A binder for this site has to cover nonpolar and aromatic side chains on helices, strands and loops while also accommodating the asparagines, aspartates and exposed backbone among them. The target is a nuclear transport factor 2 family protein from a Dehalococcoidia bacterium, and the binder is a 115-residue nanobody. Every structure and outcome here comes from computation, with no affinity measured.

Target sequence: MATETASPTTLDTLIEERDITRVLMLYARAIDRIDPELLKSCFHPDAVLRYGDDTTPEAFAANAPNGLGAYRFTQHRVGNVIIDIEGDFAWCESYCLARHRIPSGEGKVDVDFLWGGRYVDRFERRNGEWRILRRTVVHDYTRYDPVTETWPGAPAFTQGQHSTDDIVYQR

Starting nanobody: QLQLVESGGGLVQAGGSMRLSCAASRNTLGDIVGWHRQAPGKQRELVAKIFWEFTEYADSVKGRFTISRDNTKNTVYLQMNSLKVEDTAVYYCAAILSLPFKEYWGQGTQVTVSS

Predicted structure:
């Protein structure tokens, strides 16, 4: 769909799209590392987040540690990004594949909860910064996969942390 | 949107048992559902939670309390055994939805343990 006000591609437009894309990437990091301040920074304070029920960035970030902490880990992959910039506003569609490991009781295998969906976002630039102003989470599918095998070589690697103790914060 | 109603509280003698119920307006399988309590003059504390099949308990209630779920009745239970006077509190049911982590609370039910 073409917009009546779409600007031609320029170097500045490419820079703006890169900045918007970075917000999406930082969102995924913030969720997967349980980093509420980084998570909140992805949104304007007055944003409306529609994840089924509506919520605010403040409430979403405040509740995220309890919600995300119940999983052994999460991994959000965001891609297939389309951005339409119109002045200080941008309309963005992105796809998300999110894996959440659900712990099980002793003697039972864990189960991975897979969610496939999209983020339909309105971004706004304020004071030179792009942040999400409205997000609609669009549900496509879920799948539950029992974790039947683990790789015996994995303990030799640096382990991902479902926290800000992760190596990504060590510079 | 999600409504939680606690029941089953009341007066019980020390050493006794009591079961609390948290009736939800819909199935909460996949959400984090927990029991919290607040004694007079104290901060609210988590007592037990259930998330899918995973359960977790405060140290002060381990071995005495059991959280369980009946999905056909949209109800989460807290079975409280070997009750002590220090278990006296208002007990609240709370749920954190798996998305968007929105938190819902019941109105609470009083549990009073007499010596």
């Amino acid at each position: 769909m073409a917009t009546e006000t779409a600007s031609p591609t320029t170097l500045d437009t490419l820079i703006e799209e890169r900045d918007i894309t970075r917000v999406l990437m930082l969102y995924a990091r913030a969720i997967d590392r349980i980093d509420p301040e980084l998570l909140k920074s992805c949104f304007h304070p007055d944003a409306v987040l529609r994840y089924g029920d509506d919520t605010t960035p403040e409430a979403f970030a405040a509740n995220a540690p309890n919600g995300l902490g119940a999983y052994r880990f999460t991994q959000h992959r965001v891609g297939n990004v389309i951005i339409d910039i119109e002045g200080d506003f941008a309309w963005c569609e992105s796809y998300c594949l999110a894996r959440h490991r659900i712990p099980s009781g002793e003697g039972k295998v864990d189960v991975d909860f897979l969610w496939g969906g999209r983020y339909v976002d309105r971004f706004e630039r304020r004071n030179g910064e792009w942040r999400i102003l409205r997000r609609t989470v669009v549900h496509d599918y879920t799948r539950y996969d029992p974790v039947t095998e683990t790789w015996p070589g994995a303990p030799a690697f640096t382990q991902g942390q479902h926290s800000t103790d992760d190596i990504v914060y060590q510079r | 949107q999600l409504q939680l109603v606690e029941s089953g509280g009341g007066l019980v003698q020390a050493g006794g048992s009591m079961r609390l119920s948290c009736a939800a307006s819909r199935n909460t399988l996949g959400d984090i559902v927990g029991w919290h309590r607040q004694a007079p003059g104290k901060q609210r504390e988590l007592v037990a939670k259930i998330f899918w099949e995973f359960t977790e308990y405060a140290d002060s209630v381990k071995g005495r309390f059991t959280i369980s779920r009946d999905n056909t009745k949209n109800t989460v239970y807290l079975q409280m055994n070997s009750l002590k006077v220090e278990d006296t509190a208002v007990y609240y049911c709370a749920a954190i939805l798996s998305l968007p982590f929105k938190e819902y609370w019941g109105q609470g039910t009083q549990v009073t343990v007499s010596s």

Numbering runs sequentially along each chain, without an antibody scheme. Each mutant is compared with the parent sequence, meaning the best design so far, and its replacements are kept only if predicted binding improves.

Would I96Y with K102A be a step backward for this binder? Yes, predicted binding worsens. In the parent's CDR3 loop, Ile96 rests against target Asn66 and Lys102 hydrogen-bonds to the backbone of target Asp54. The mutant cannot be placed reliably on the target, so crowding by the tyrosine and loss of the lysine's bond are only possible explanations.

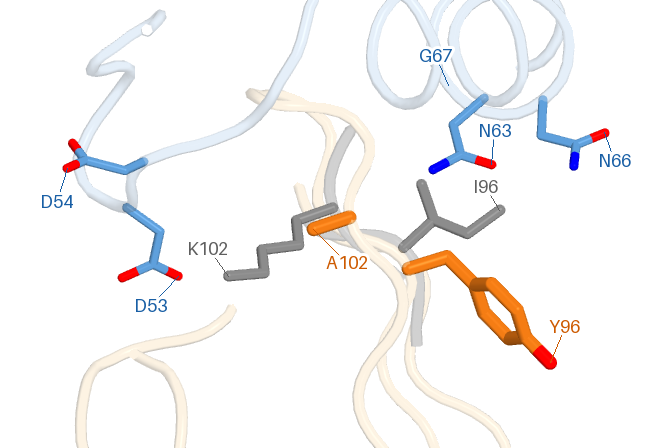
K102A and I96Y near target Asp54, Asn63 and Asn66, with old side chains in gray, new ones in orange and target residues in blue. These views use one predicted model apiece and draw its polar contacts as dashes; only those that persist from model to model count as bonds in the text.

Is the combination of I32Y, L99V and P100D expected to increase affinity? No; little change is expected, and the parent stays. In CDR1, Tyr32 loses the hold that isoleucine has on target Gly67 and Ala70. In CDR3, Val99 only grazes target Tyr51, while Asp100 keeps that ring but gives up proline's contacts with target Thr55 and Phe60. A new backbone hydrogen bond from binder Gln1 to target Asp53 may offset these losses.

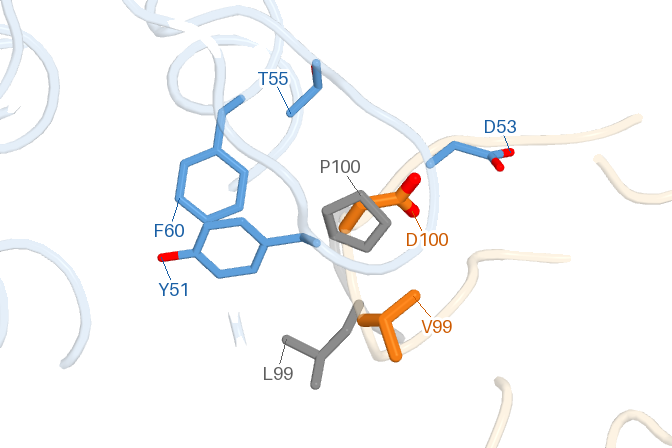
P100D and L99V with target Tyr51, Asp53, Thr55 and Phe60.

Does the mutant carrying F54I, L97I and F101R enhance binding? No, it reduces modelled binding. The parent's Phe101 lies against target Phe60, Asn63, Ala64, Gly67 and Leu68, a helical patch that probably suits a ring better than a charged arginine. However, the mutant has no dependable bound structure, and it also alters Phe54, beside target Pro103, and Leu97, near target Asp53, so the blame cannot be assigned.

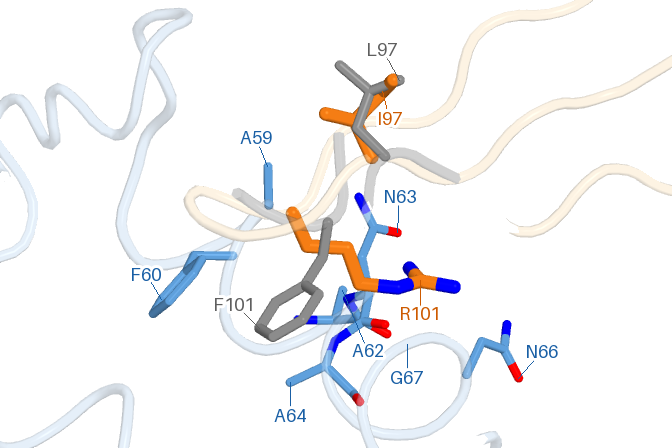
F101R and L97I, with the mutant laid onto the parent's pose, near target Phe60, Asn63, Ala64 and Gly67.

Briefly: P100S plus K102S, and binding? The pair is predicted to improve it, and this mutant becomes the parent sequence. Ser100 still meets target Tyr51 but leaves Thr55 and Phe60, and Ser102 trades lysine's hydrogen bond to target Asp54 for glancing contacts. These losses do not explain the gain, though small polar residues might let CDR3 settle with less strain.

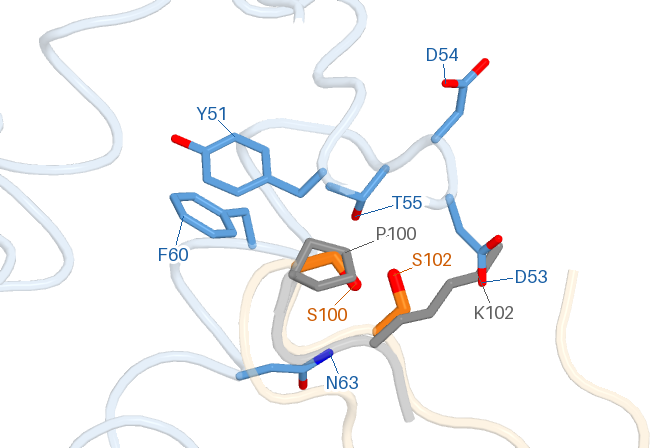
P100S and K102S with target Tyr51, Asp54, Thr55 and Phe60.

How is binding affected by I32L, W52F and Y104H? Hardly at all in the prediction, so none is kept. In CDR2, Phe52 covers target Ile102 and Tyr144 as tryptophan does, suggesting that a smaller ring can serve. Leu32 sits loosely by the target helix, and His104 lacks tyrosine's hydrogen bond to target Asp53. Elsewhere, binder Phe51 gains target Ile102, while binder Leu99 leaves target Tyr51.

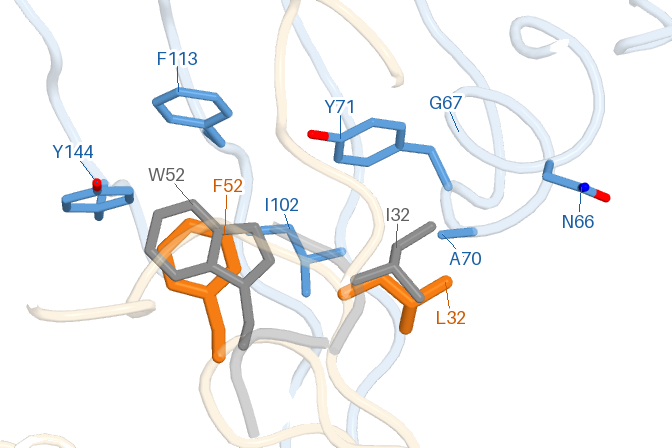
W52F and I32L with target Asn66, Ala70, Ile102 and Tyr144.

Would F51L be a step backward? No, it is a large predicted step forward and joins the parent sequence. At this CDR2 position, phenylalanine contacts target Ala70 and Tyr71, whereas leucine contacts Tyr71 and Ile102. Other binder residues adjust too: Phe54 adds target Ser104, Leu99 moves from target Tyr51 to Trp115, and Phe101 reaches target Ile31. This lone replacement earns the credit, perhaps because a smaller, still nonpolar side chain lets the whole binding face seat more closely.

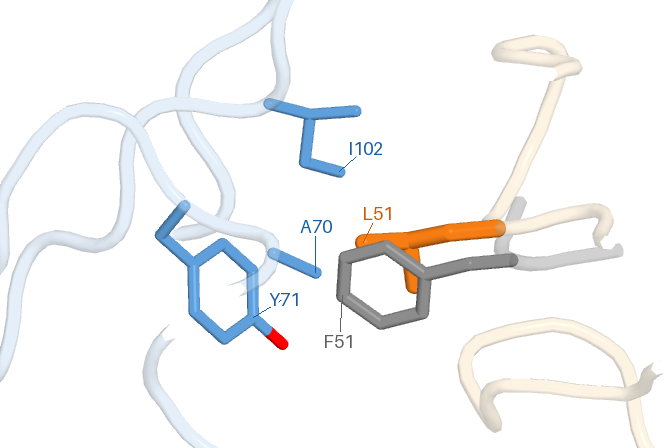
F51L with target Ala70, Tyr71 and Ile102.

Are W52Y, I96N and S98A together expected to increase affinity? Yes, an increase is expected, and all three are carried forward. Tyr52 retains target Ile102 and Tyr144 and adds Val111. Asn96 exchanges packing against target Asn66 for a hydrogen bond to the backbone of target Asn63, a residue that binder Glu103 now also contacts. Ala98 merely brushes target Phe113. Better ring fit and better polar pairing are both plausible causes.

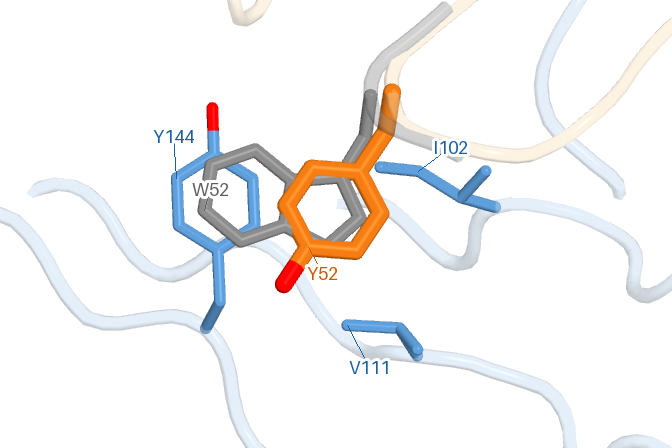
W52Y with target Ile102, Val111 and Tyr144.

Does the mutant with I32L, L99D and F101H enhance binding? No, it sharply reduces predicted binding. Asp99 lies by target Tyr51, abandoning leucine's contact with Trp115. His101 preserves the backbone hydrogen bond and most of phenylalanine's neighbours but misses target Ile31, and Leu32 shifts from target Gly67 to Asn66. A likely cost is putting polar groups where the parent makes hydrophobic contacts.

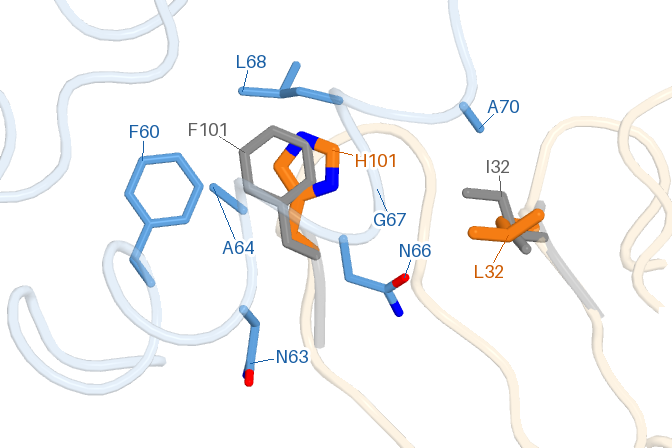
F101H and I32L with target Phe60, Asn63, Gly67 and Ala70.

Briefly: G30N, F54H and N96I, and binding? Together they are predicted to impair it. In CDR1, Asn30 meets target Phe113 and hydrogen-bonds to Tyr144, where glycine makes little contact. His54 bonds to the backbone of target Pro103. Against these gains, Ile96 forfeits the bond to target Asn63, and binder Glu103 loses its bond to target Asn66. New hydrogen bonds need not repay the ones given up.

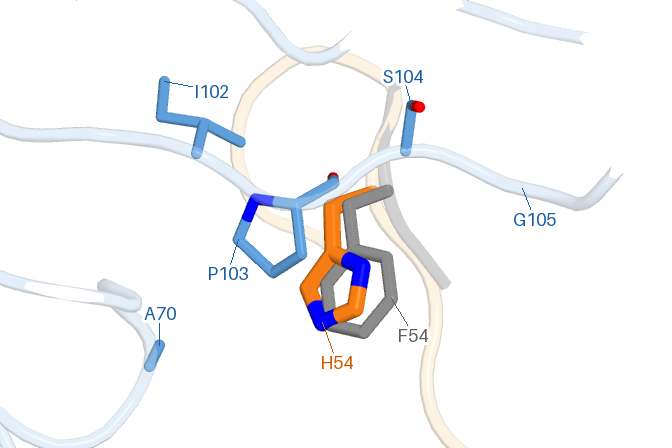
F54H with target Ile102, Pro103 and Ser104.

How is binding affected by F54H alone? It isn't, really, in the model, and Phe54 stays. Phenylalanine leans on target Pro103 and Ser104, while histidine contacts Ile102 and Pro103 and bonds to the latter's backbone. That bond may only just cover the cost of stripping water from a polar ring. This points to G30N, N96I or both as the source of the previous mutant's loss.

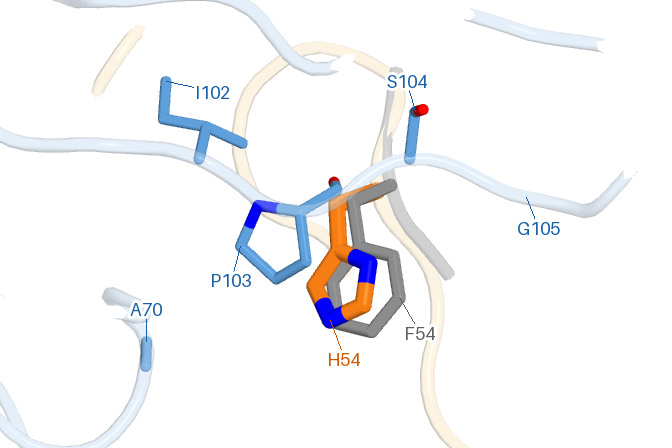
F54H with target Ala70, Ile102, Pro103, Ser104 and Gly105.

Would I32S, Y52W and L99T be a step backward? Yes, computed binding worsens greatly. Ser32 lets go of target Gly67 and Ala70, and Thr99 swaps contact with target Trp115 for a hydrogen bond to the backbone of target Tyr51. Trp52 reaches target Phe113 in place of Val111. Binder Leu51 also loses target Ile102, and binder Asn96 and Glu103 disengage from target Asn63. The damage seems spread across all three loops.

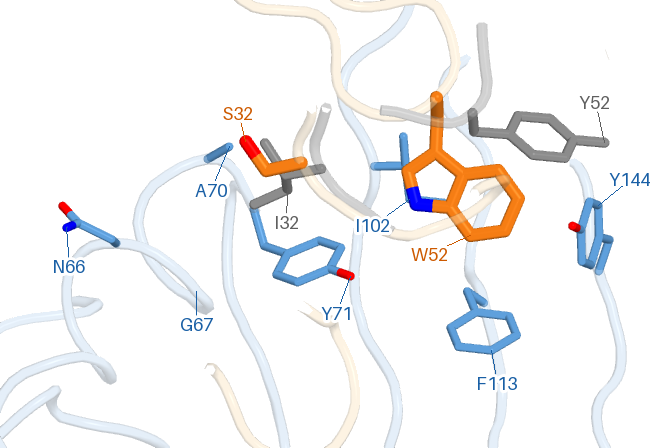
Y52W and I32S with target Gly67, Ala70, Ile102, Phe113 and Tyr144.

Is the set I32N, A98V and E103R expected to increase affinity? No; a decrease is expected. Val98 makes fuller contact with target Phe113, but Asn32 only skims target Ala70. Arg103 loses glutamate's hydrogen bond to target Asn66 and most of its contact with Asn63, and binder Asn96 loses its bond as well. A looser hold on the helix probably outweighs the valine's extra packing.

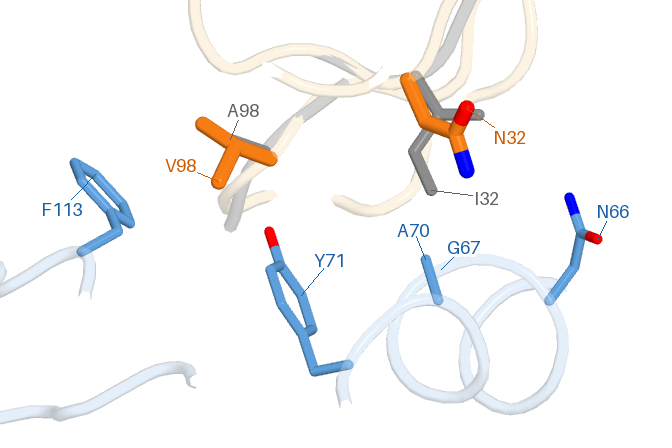
I32N and A98V with target Gly67, Ala70 and Phe113.

Does the Y104W mutant enhance binding? No, predicted binding is essentially unaltered, and tyrosine remains. At the end of CDR3, its hydroxyl hydrogen-bonds to target Asp53, which tryptophan scarcely reaches. That bond appears to contribute little, consistent with the earlier neutral mutant containing Y104H.

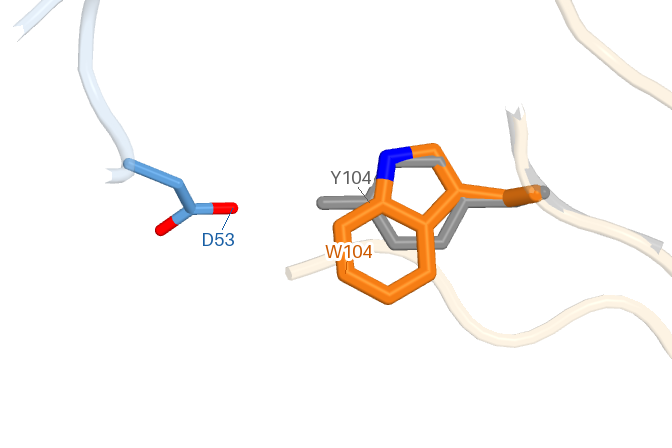
Y104W with target Asp53.

Briefly: G30M and binding? It impairs binding in the model. Gly30 lies lightly against target Tyr71 and Tyr144, and methionine finds no lasting partner. Binder Arg26 gains a salt bridge to target Asp53 and binder Asp31 a hydrogen bond to target Tyr71, but binder Asn96, Phe101 and Glu103 each lose an interaction with target Asn63. Replacing the flexible glycine may reshape CDR1 and shift the binder at CDR3's expense.

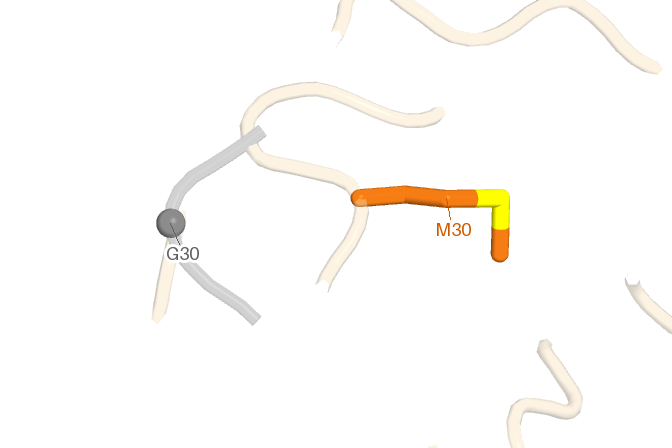
G30M, with the parent laid onto the mutant's pose and no target residue near enough to draw.

How is binding affected by L51V with Y52T? Very negatively, by prediction. Val51 keeps target Ile102 but falls short of Tyr71, and Thr52 keeps target Tyr144 but loses Ile102 and Val111. Binder Asn96 and Glu103 again release target Asn63. These short, beta-branched side chains appear unable to span the surface that leucine and tyrosine cover together.

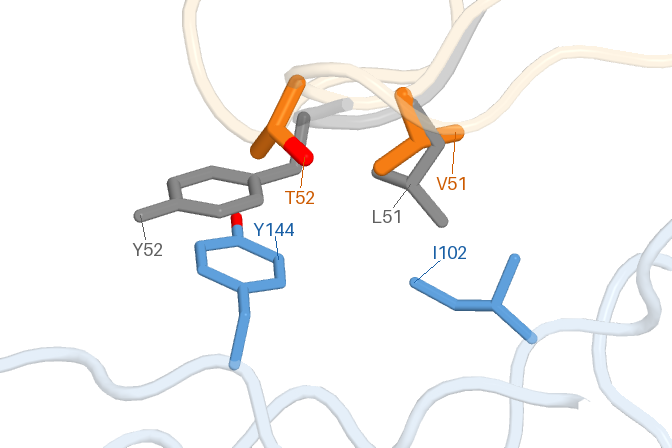
Y52T and L51V, with the parent laid onto the mutant's pose, beside target Ile102 and Tyr144.

Would F54I be a step backward? Yes, modelled binding worsens. Isoleucine retains target Pro103 and Ser104 and even adds Ile102, so the contacts do not account for the decline. Since histidine is tolerated here, a flat ring may fit this target loop better than a branched chain.

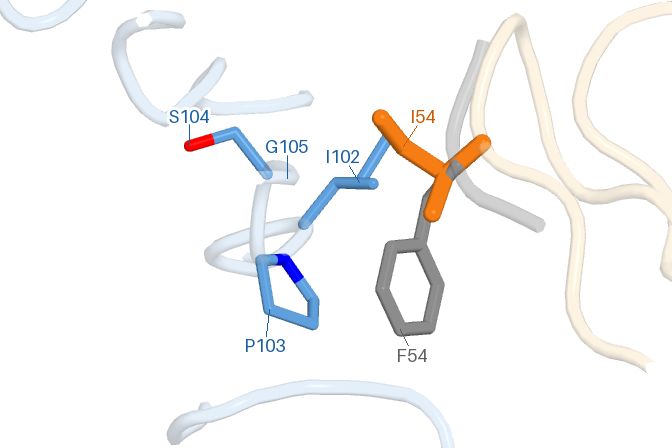
F54I with target Ile102, Pro103, Ser104 and Gly105.

Is Y52P expected to increase affinity? No; a large decrease is expected. Proline holds on to target Tyr144 but loses Ile102 and Val111. Binder Leu51 parts from target Tyr71, and binder Asn96 and Glu103 from target Asn63. Removing the aromatic ring probably costs packing, and proline's constrained backbone may also distort CDR2.

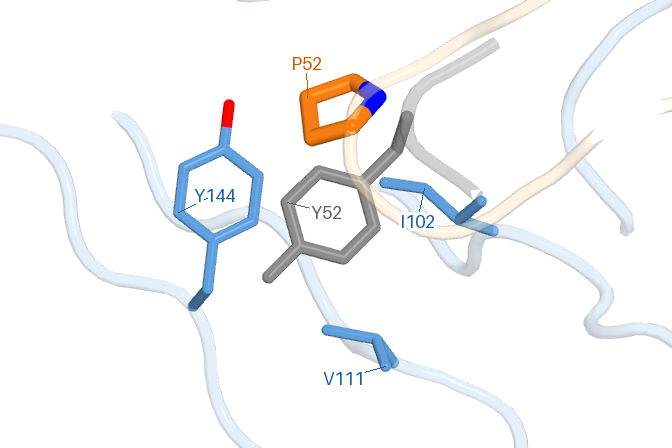
Y52P with target Ile102, Val111 and Tyr144.

The best design overall carries F51L, W52Y, I96N, S98A, P100S and K102S. It has a confidently modelled interface and is predicted to bind far better than the starting nanobody.

Its sequence: QLQLVESGGGLVQAGGSMRLSCAASRNTLGDIVGWHRQAPGKQRELVAKILYEFTEYADSVKGRFTISRDNTKNTVYLQMNSLKVEDTAVYYCAANLALSFSEYWGQGTQVTVSS

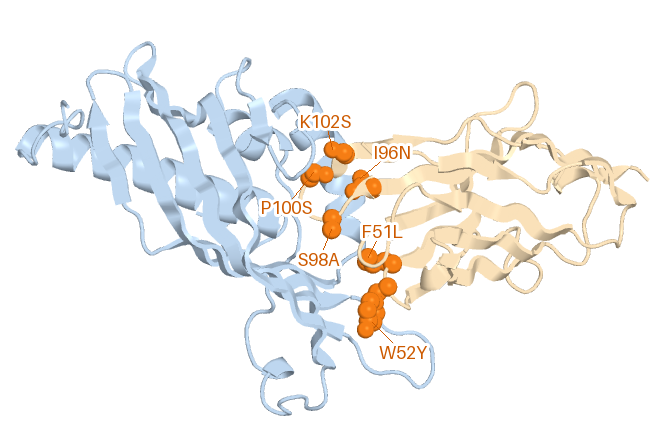
The whole final complex, with the target in pale blue, the binder in pale orange and side chains that differ from the start as orange spheres.

For this target, the predictions favor well-sized hydrophobic side chains in CDR2. The clearest case is leucine at binder position 51, bridging target Tyr71 and Ile102. Position 52 appears to need an aromatic ring against target Ile102 and Tyr144, with tyrosine in the best design, and position 54 does equally well with phenylalanine or histidine beside target Pro103.

The remaining preferences rest mostly on combined replacements and are less certain. They favor binder Phe101 against the target's helical patch, Leu99 on target Trp115, and Ile32 over target Gly67 and Ala70, although changes at 32 and 99 are tolerated in the earlier, weaker-ranked designs. Binder Asn96 and Glu103 supply polar partners for target Asn63 and Asn66, serines suit binder positions 100 and 102, and position 104 is permissive. The predictions argue against methionine in place of binder Gly30, proline at 52, isoleucine at 54, shortening 51 and 52 together, and making the hydrophobic contacts at 32, 99 and 101 of the best design polar, even where a new hydrogen bond results.